# Reading a nanobody interface with a bacterial sulfurtransferase

A leucine on a β-strand, flanked by another leucine and a serine, is the landmark of this site on a bacterial sulfurtransferase. Around it lies a mix of hydrophobic, polar and charged residues, nearly all on strands.

Target sequence: MTDHPLDTKGLQCPLPVLRARKAIRAIAIGETLTVEATDPGARKDFPAFCEATGNRLLSVGEQDGILRFVIERTA

Starting nanobody (VHH): EVQLLESGGGEVQPGGSLRLSCAASGFTFSDNYMHWYRQAPGKQREWVSTIDTEGATQYASSVKGRFTISRDNAKNTLYLQMSSLRAEDTAVYYCAKLGQSPNWRTVWMYWGQGTLVTVKP

Predicted starting complex, target first:
């Protein structure tokens, strides 16, 4: 899979999701967007974003206070 | 090394049921989203279902209401309960998990070898 990084560390709601909405439209269907975030609200926001936009959340991880969301563009 | 071993496939009549299992090893199962995909002959592999680490589930529209994904973290096992099976469900079913490089720049899927489900016409 072709993956596209998106750095939203240090940003707070609603900025990480707004950045992801723009970024996901710029990648091809079947490609992935990996979002790094530090806002704890991202844990709810990105699953909701994926459901609302019809894109697939493949993974959520955390390391050293940094959240990682891997999202496949399907729509 | 990551290993995913599917089982439970077979032949079934339309309207029938099967339960697929996937035995997982080589990673912390409870920390990972787990997925089912399938591939019909001559077609591209397609997503079927996902279960997250908290047990929340998502389904492709073509299987929603008929298939149930579940996991048993104590047994490191992923399940797919299939019911109301149709001829178009005939495919090799794959258990899958995401892999990612330590720097998070490379993404891939680990796949099992697959288990064949045949729904007789």
């Amino acid at each position: 899979m072709t993956d596209h990084p998106l750095d939203t560390k240090g940003l707070q709601c609603p900025l990480p999701v707004l950045r992801a909405r723009k970024a996901i439209r710029a990648i091809a269907i079947g490609e992935t967007l990996t979002v790094e975030a530090t806002d704890p609200g991202a844990r709810k926001d990105f699953p909701a974003f994926c459901e609302a936009t019809g894109n697939r959340l493949l993974s959520v991880g955390e390391q050293d206070g940094i959240l990682r969301f891997v999202i496949e563009r399907t729509a | 090394e990551v290993q995913l071993l599917e089982s439970g496939g077979g032949e079934v009549q339309p309207g029938g049921s099967l339960r697929l299992s996937c035995a997982a090893s080589g990673f912390t199962f409870s920390d990972n989203y787990m997925h089912w995909y399938r591939q019909a002959p001559g077609k591209q592999r397609e997503w079927v279902s996902t279960i997250d680490t908290e047990g929340a589930t998502q389904y492709a529209s073509s299987v929603k209401g008929r298939f149930t994904i579940s996991r048993d973290n104590a047994k490191n096992t992923l399940y797919l309960q299939m019911s109301s099976l149709r001829a178009e469900d005939t495919a090799v079913y794959y258990c899958a998990k995401l892999g990612q490089s330590p720097n998070w720049r490379t993404v891939w899927m680990y796949w099992g070898q697959g288990t064949l489900v045949t729904v007789k016409p």

Every structure and outcome here comes from computation, and none has been measured. Numbering runs sequentially along each chain and follows no antibody scheme. Each variant makes substitutions in the binder and is compared with the template, the best design so far.

At the start, binder Y33 and H35 in CDR1 lie against the target's L57–V60 stretch, and framework W47 meets target R56. CDR3 extends the interface as far as the target's N-terminus.

## L98I

Problem: What happens when L98I moves the branch point of a CDR3 side chain?

Solution: Predicted binding is essentially unchanged. Leucine rests against target L58, S59 and V70, while isoleucine keeps L58 and S59 but misses V70. That contact appears dispensable here. The starting design remains the template.

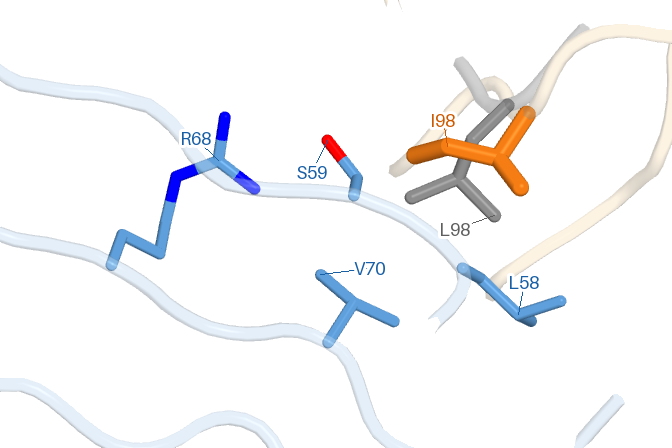
L98I beside target L58, S59, R68 and V70, with the old side chain gray, the new one orange and target residues blue. Here and below, any dashes link polar atoms that lie close in one sampled model; a bond that most other predictions lack is treated as absent in the text.

## W104R

Problem: How does W104R, an aromatic ring exchanged for a positive charge in CDR3, fare?

Solution: The complex is predicted to be about as stable as before. Packing against target E36, I66 and R68 gives way to a salt bridge with E36, perhaps offset by the like charge of nearby R68. Binder V107 gains a backbone hydrogen bond to target M1, binder M109 moves from target M1 to L58, and binder Q100 stops packing against target R68. The template stays.

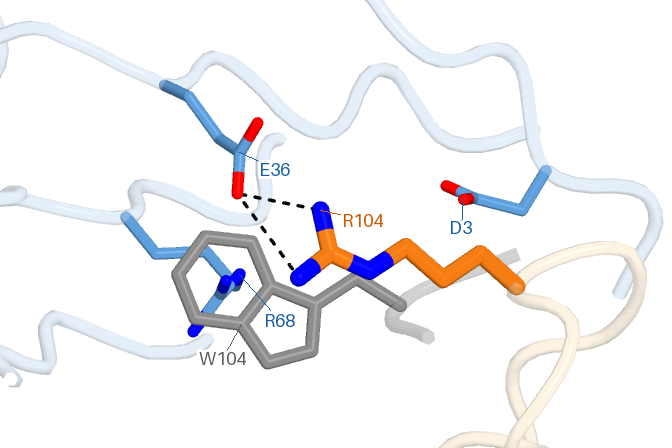
W104R near target D3, E36 and R68, with the old binder laid onto the new pose.

## H35I

Problem: What follows when H35I makes a polar CDR1 position aliphatic?

Solution: The substitution is predicted to destabilize the complex greatly. Histidine both packs against target L58 and hydrogen-bonds to its backbone. Isoleucine's side chain cannot make that bond, which may be why the variant has no reliable placement on the target. H35 is retained.

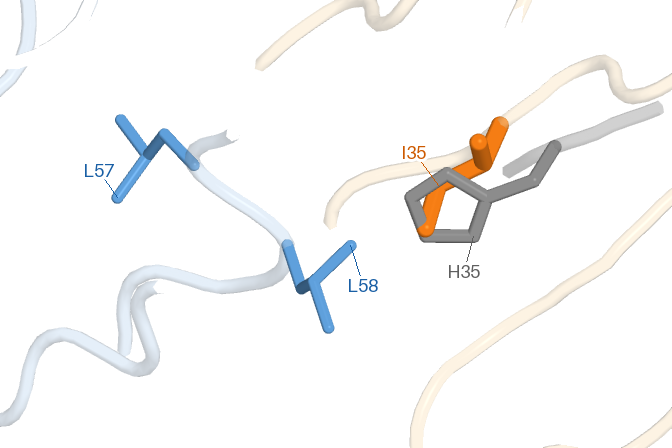
H35I beside target L57 and L58.

## A56G+W104H

Problem: A56G removes a methyl group in CDR2, and W104H shrinks a CDR3 ring. What do they do together?

Solution: They are predicted to strengthen binding, and the variant becomes the template. Binder position 56 makes no lasting contact before or after. H104 gives up tryptophan's contacts with target E36 and I66 but stays against R68 and hydrogen-bonds to it. Binder Q100 releases that arginine, while binder V107 gains a backbone hydrogen bond to target M1. Neither substitution can be credited alone.

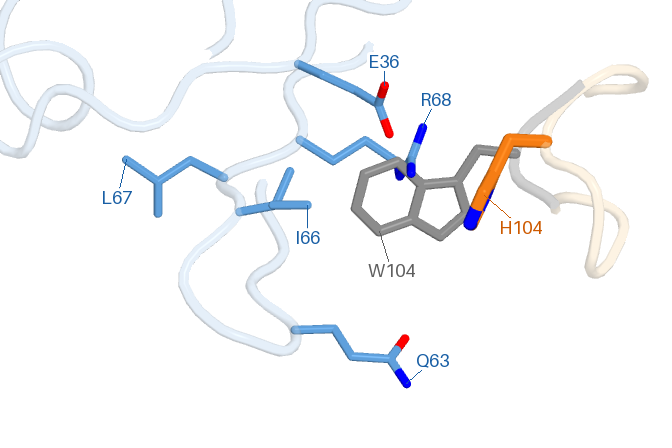
W104H among target E36, Q63, I66, L67 and R68.

## H104R

Problem: What does H104R, a longer and charged side chain in CDR3, do to this template?

Solution: It leaves predicted binding about level. The hydrogen bond and packing with target R68 disappear, and arginine finds no steady partner, though binder M109 picks up target L58. Histidine's contacts may therefore be worth little. The template keeps H104.

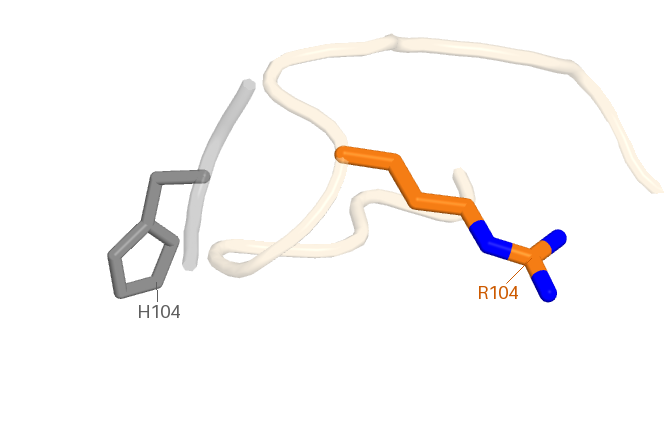
H104R with the old binder laid onto the new pose and no target residue close enough to draw.

## Q100Y

Problem: How does the complex respond when Q100Y puts an aromatic ring in CDR3?

Solution: Tyrosine is predicted to stabilize the complex and is carried forward. Glutamine's hydrogen bond to target T34 is replaced by packing against T34 and R68, while binder H104 loses its hold on that arginine. A broad ring plausibly suits the threonine's methyl group and the arginine's long side chain.

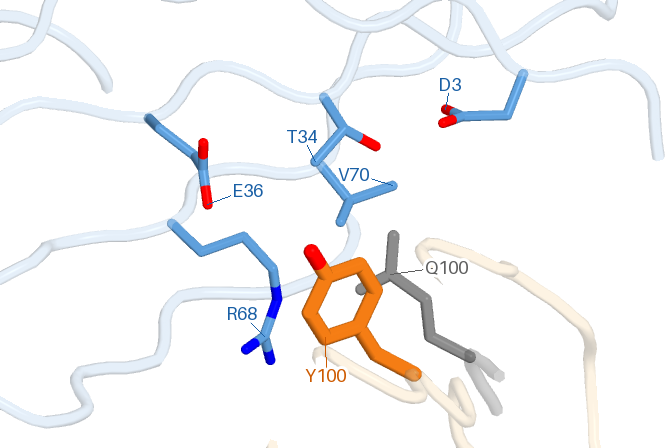
Q100Y among target D3, T34, E36, R68 and V70.

## Y33F+N103D+H104R

Problem: Y33F removes a CDR1 hydroxyl, while N103D and H104R add opposite charges to CDR3. What is the net effect?

Solution: The combination is predicted to weaken binding and is set aside. F33 keeps tyrosine's contacts along target L57–V60, and binder position 103 still has no steady partner. R104, unlike the disengaged histidine, brings a positive charge near target R68, and binder L98 loses target S59. Repulsion is a possible cause, but it is not isolated.

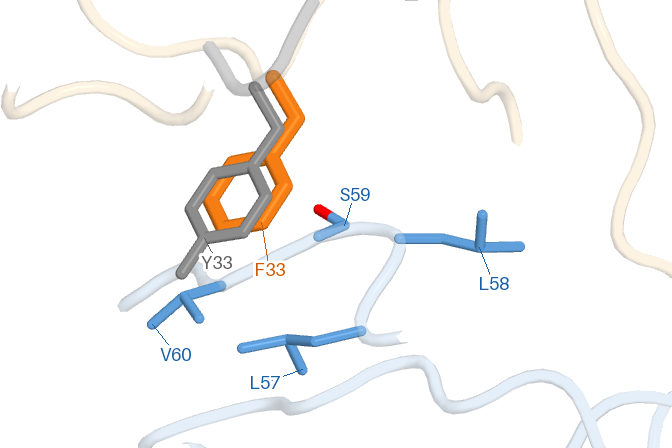
Y33F against target L57, L58, S59 and V60.

## H35W

Problem: What comes of enlarging the CDR1 histidine's ring with H35W?

Solution: Binding is predicted to weaken sharply, and no dependable bound arrangement emerges. Tryptophan has a ring NH, but it is probably too bulky to reproduce histidine's packing and backbone hydrogen bond at target L58. The template is unchanged.

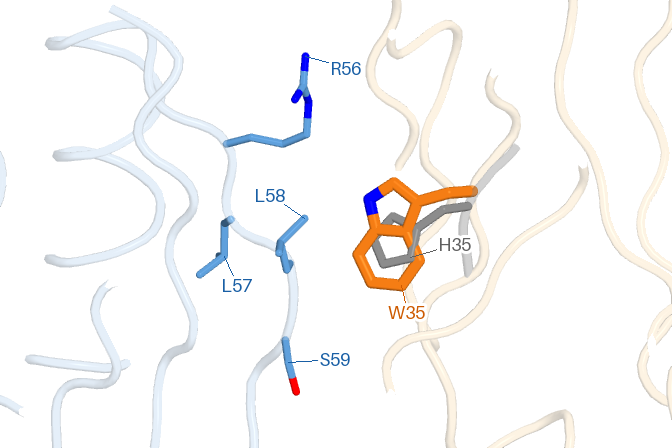
H35W near target R56, L57, L58 and S59.

## Y33L+R105T

Problem: Y33L makes a CDR1 residue aliphatic, and R105T removes a CDR3 charge. How does the pair fare?

Solution: It is predicted to destabilize the complex severely and is dropped. In the template, Y33 spans target L57–V60 and binder R105 has no steady contact. Losing the flat ring is thus the likelier cause, but the substitutions come together and the variant cannot be placed with confidence.

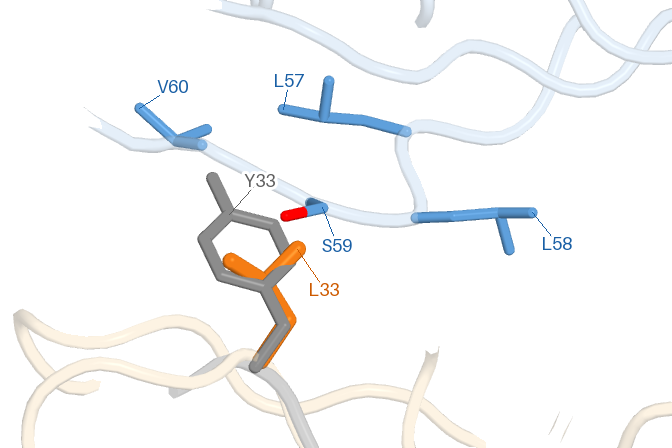
Y33L beside target L57, L58, S59 and V60.

## Y100D

Problem: What happens when Y100D trades a CDR3 ring for a short acid?

Solution: This is predicted to weaken binding greatly. Tyrosine's packing against target T34 and R68 vanishes, and binder L98 slips off target S59. Aspartate makes no lasting contact, even with the oppositely charged arginine, which suggests that reach and surface area matter more here than charge. Y100 stays.

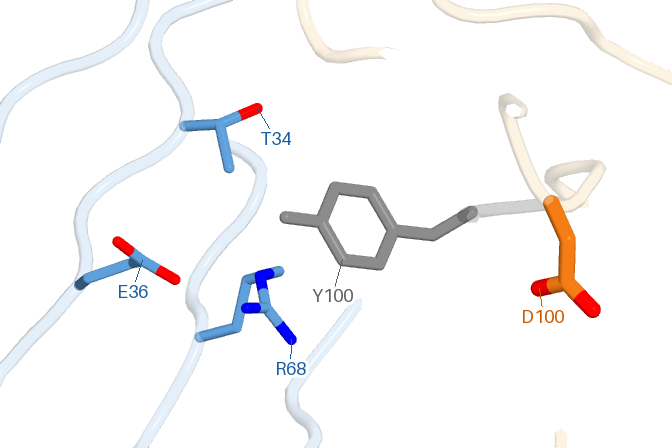
Y100D near target T34, E36 and R68.

## H35M+Y100Q+R105N

Problem: H35M puts a flexible side chain in CDR1, while Y100Q and R105N put amides in CDR3. What results?

Solution: The trio is predicted to destabilize the complex heavily, so the template stands. No trustworthy pose shows the new contacts. Methionine cannot replace histidine's hydrogen bond to target L58, and glutamine removes the ring that covers target T34 and R68. Both losses may contribute, and a role for R105N cannot be excluded.

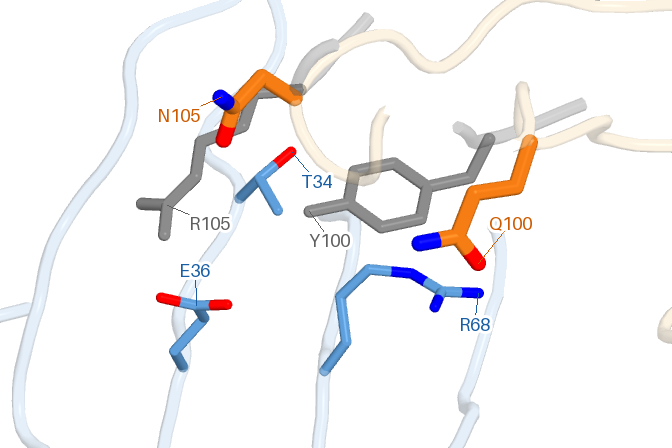
Y100Q and R105N near target T34, E36 and R68, with the variant laid onto the earlier design's pose.

## R105K

Problem: How does R105K, one positive CDR3 residue for another, affect the complex?

Solution: Predicted stability hardly moves. Lysine forms a salt bridge with target E36, whereas arginine has no steady partner. An exposed ion pair may only just repay the cost of shedding water. The template keeps R105.

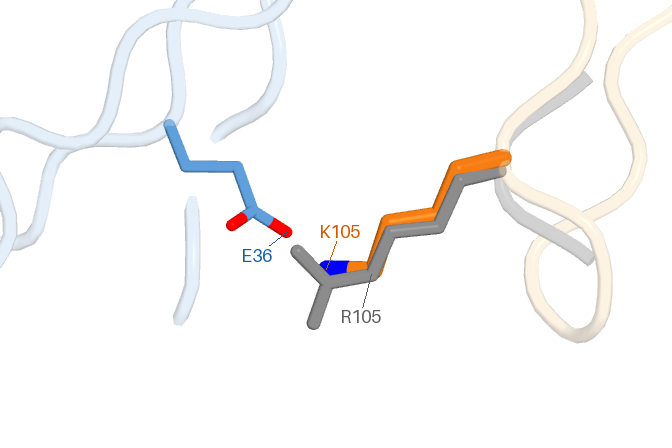
R105K beside target E36.

## S101D

Problem: What does S101D do by adding a negative charge to CDR3?

Solution: It is predicted to strengthen binding and joins the template. Neither serine nor aspartate touches the target consistently, so the contacts do not explain the gain.

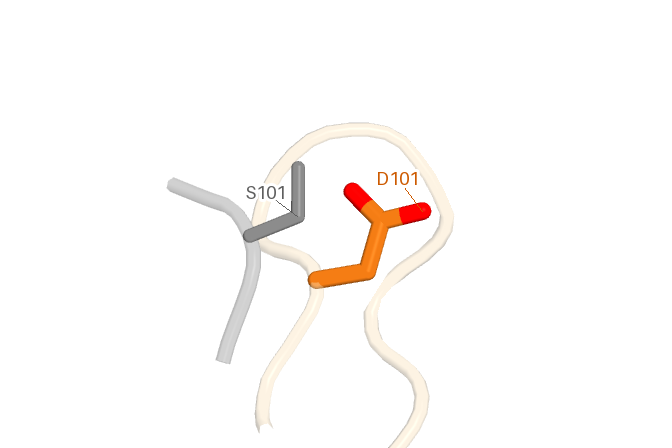
S101D, with no target residue near enough to be shown.

## H104R

Problem: With Y100 and D101 now in the binder's CDR3, what does H104R do?

Solution: No appreciable change in binding is predicted. Neither histidine nor arginine engages the target steadily in this setting, which fits a tolerant position. H104 remains.

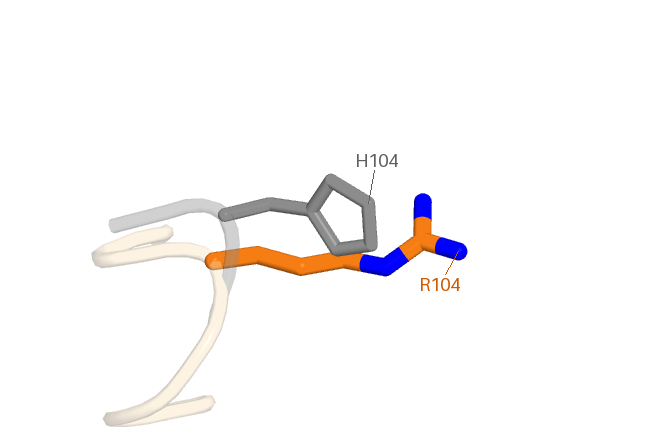
H104R, with no target residue within drawing distance.

## Y33M+L98M+V107W

Problem: Y33M in CDR1 joins L98M and V107W in CDR3. How do these hydrophobic replacements fare?

Solution: They are predicted to weaken binding drastically and are not kept. In the template, Y33 covers target L57–V60, and L98 meets target L58, S59 and V70. Binder V107 nestles against target M1, D3 and V70 and bonds to the backbone of M1. The variant has no convincing pose, suggesting that shape matters as well as hydrophobicity, though no single substitution can be blamed.

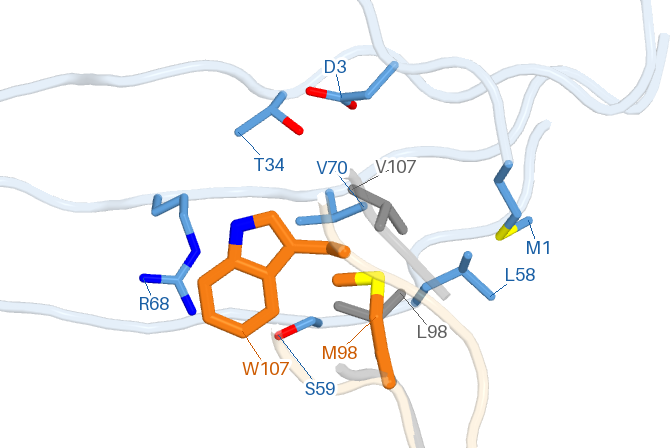
V107W and L98M near target M1, D3, T34, L58, S59, R68 and V70, with the variant laid onto the earlier design's pose.

## Y33F+N103D+W108D

Problem: What happens when Y33F in CDR1 accompanies two CDR3 acids, N103D and W108D?

Solution: The set is predicted to stabilize the complex and becomes the template. F33 preserves the packing along target L57–V60, and binder position 103 remains without a steady contact. D108 just grazes target M1, whereas tryptophan has no regular partner. These contacts explain little. Y33F+N103D also appears in an unfavorable variant with H104R, but the template has since gained S101D, so W108D cannot be singled out.

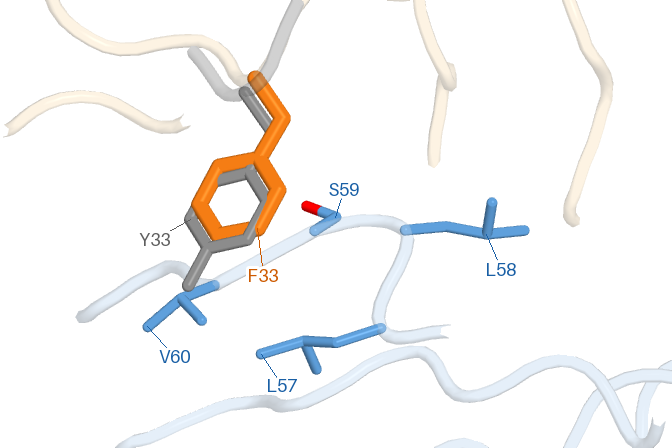
Y33F alongside target L57, L58, S59 and V60.

## M109K

Problem: What is the effect of M109K, which gives a flexible CDR3 side chain a charged tip?

Solution: Lysine is predicted to destabilize the complex by a wide margin, so M109 stays. Both side chains lie against target M1, although binder L98 loses target S59 in the variant. The contacts change little for so large an effect, and the cost may come from placing a charge in nonpolar surroundings.

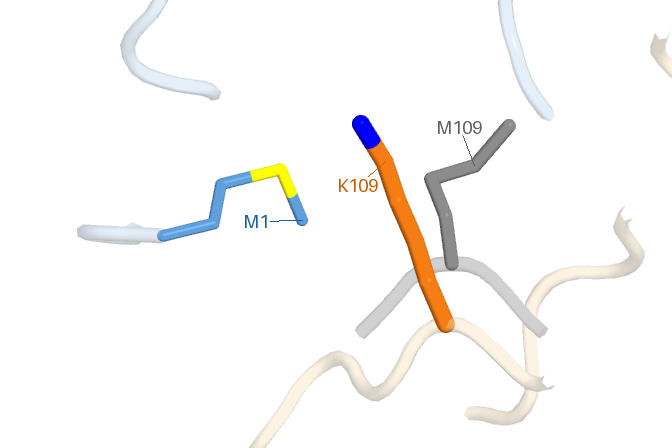
M109K beside target M1.

## What this target wants from a binder

The best design is Y33F+A56G+Q100Y+S101D+N103D+W104H+W108D. Together these substitutions are predicted to strengthen binding greatly over the start, with moderate confidence in the modelled interface.

Final sequence: EVQLLESGGGEVQPGGSLRLSCAASGFTFSDNFMHWYRQAPGKQREWVSTIDTEGGTQYASSVKGRFTISRDNAKNTLYLQMSSLRAEDTAVYYCAKLGYDPDHRTVDMYWGQGTLVTVKP

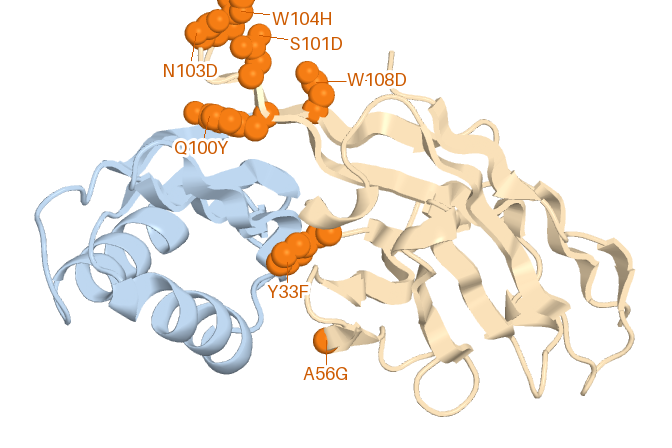
The whole final complex, with the target pale blue, the binder pale orange and side chains that differ from the start as orange spheres.

The predictions favor histidine at binder position 35, where it packs against target L58 and bonds to its backbone. They also favor an aromatic ring at binder 33, either tyrosine or phenylalanine, along target L57–V60, and tyrosine at binder 100 over target T34 and R68.

Hydrophobic binder residues complete the modelled interface. Leucine or isoleucine at 98 meets target L58 and S59, while binder V107 and M109 hold target M1, the valine adding a backbone hydrogen bond. Framework W47 rests on target R56 but is never varied. Binder positions 104 and 105 tolerate the single substitutions tried, and their salt bridges to target E36 bring no predicted gain. Acids at binder 101, 103 and 108 appear in the favored design without a clear contact role.

The predictions argue against replacing the binder's H35, putting a short acid at 100 or placing lysine at 109. They also disfavor losing the ring at 33, although that evidence comes only from combined substitutions.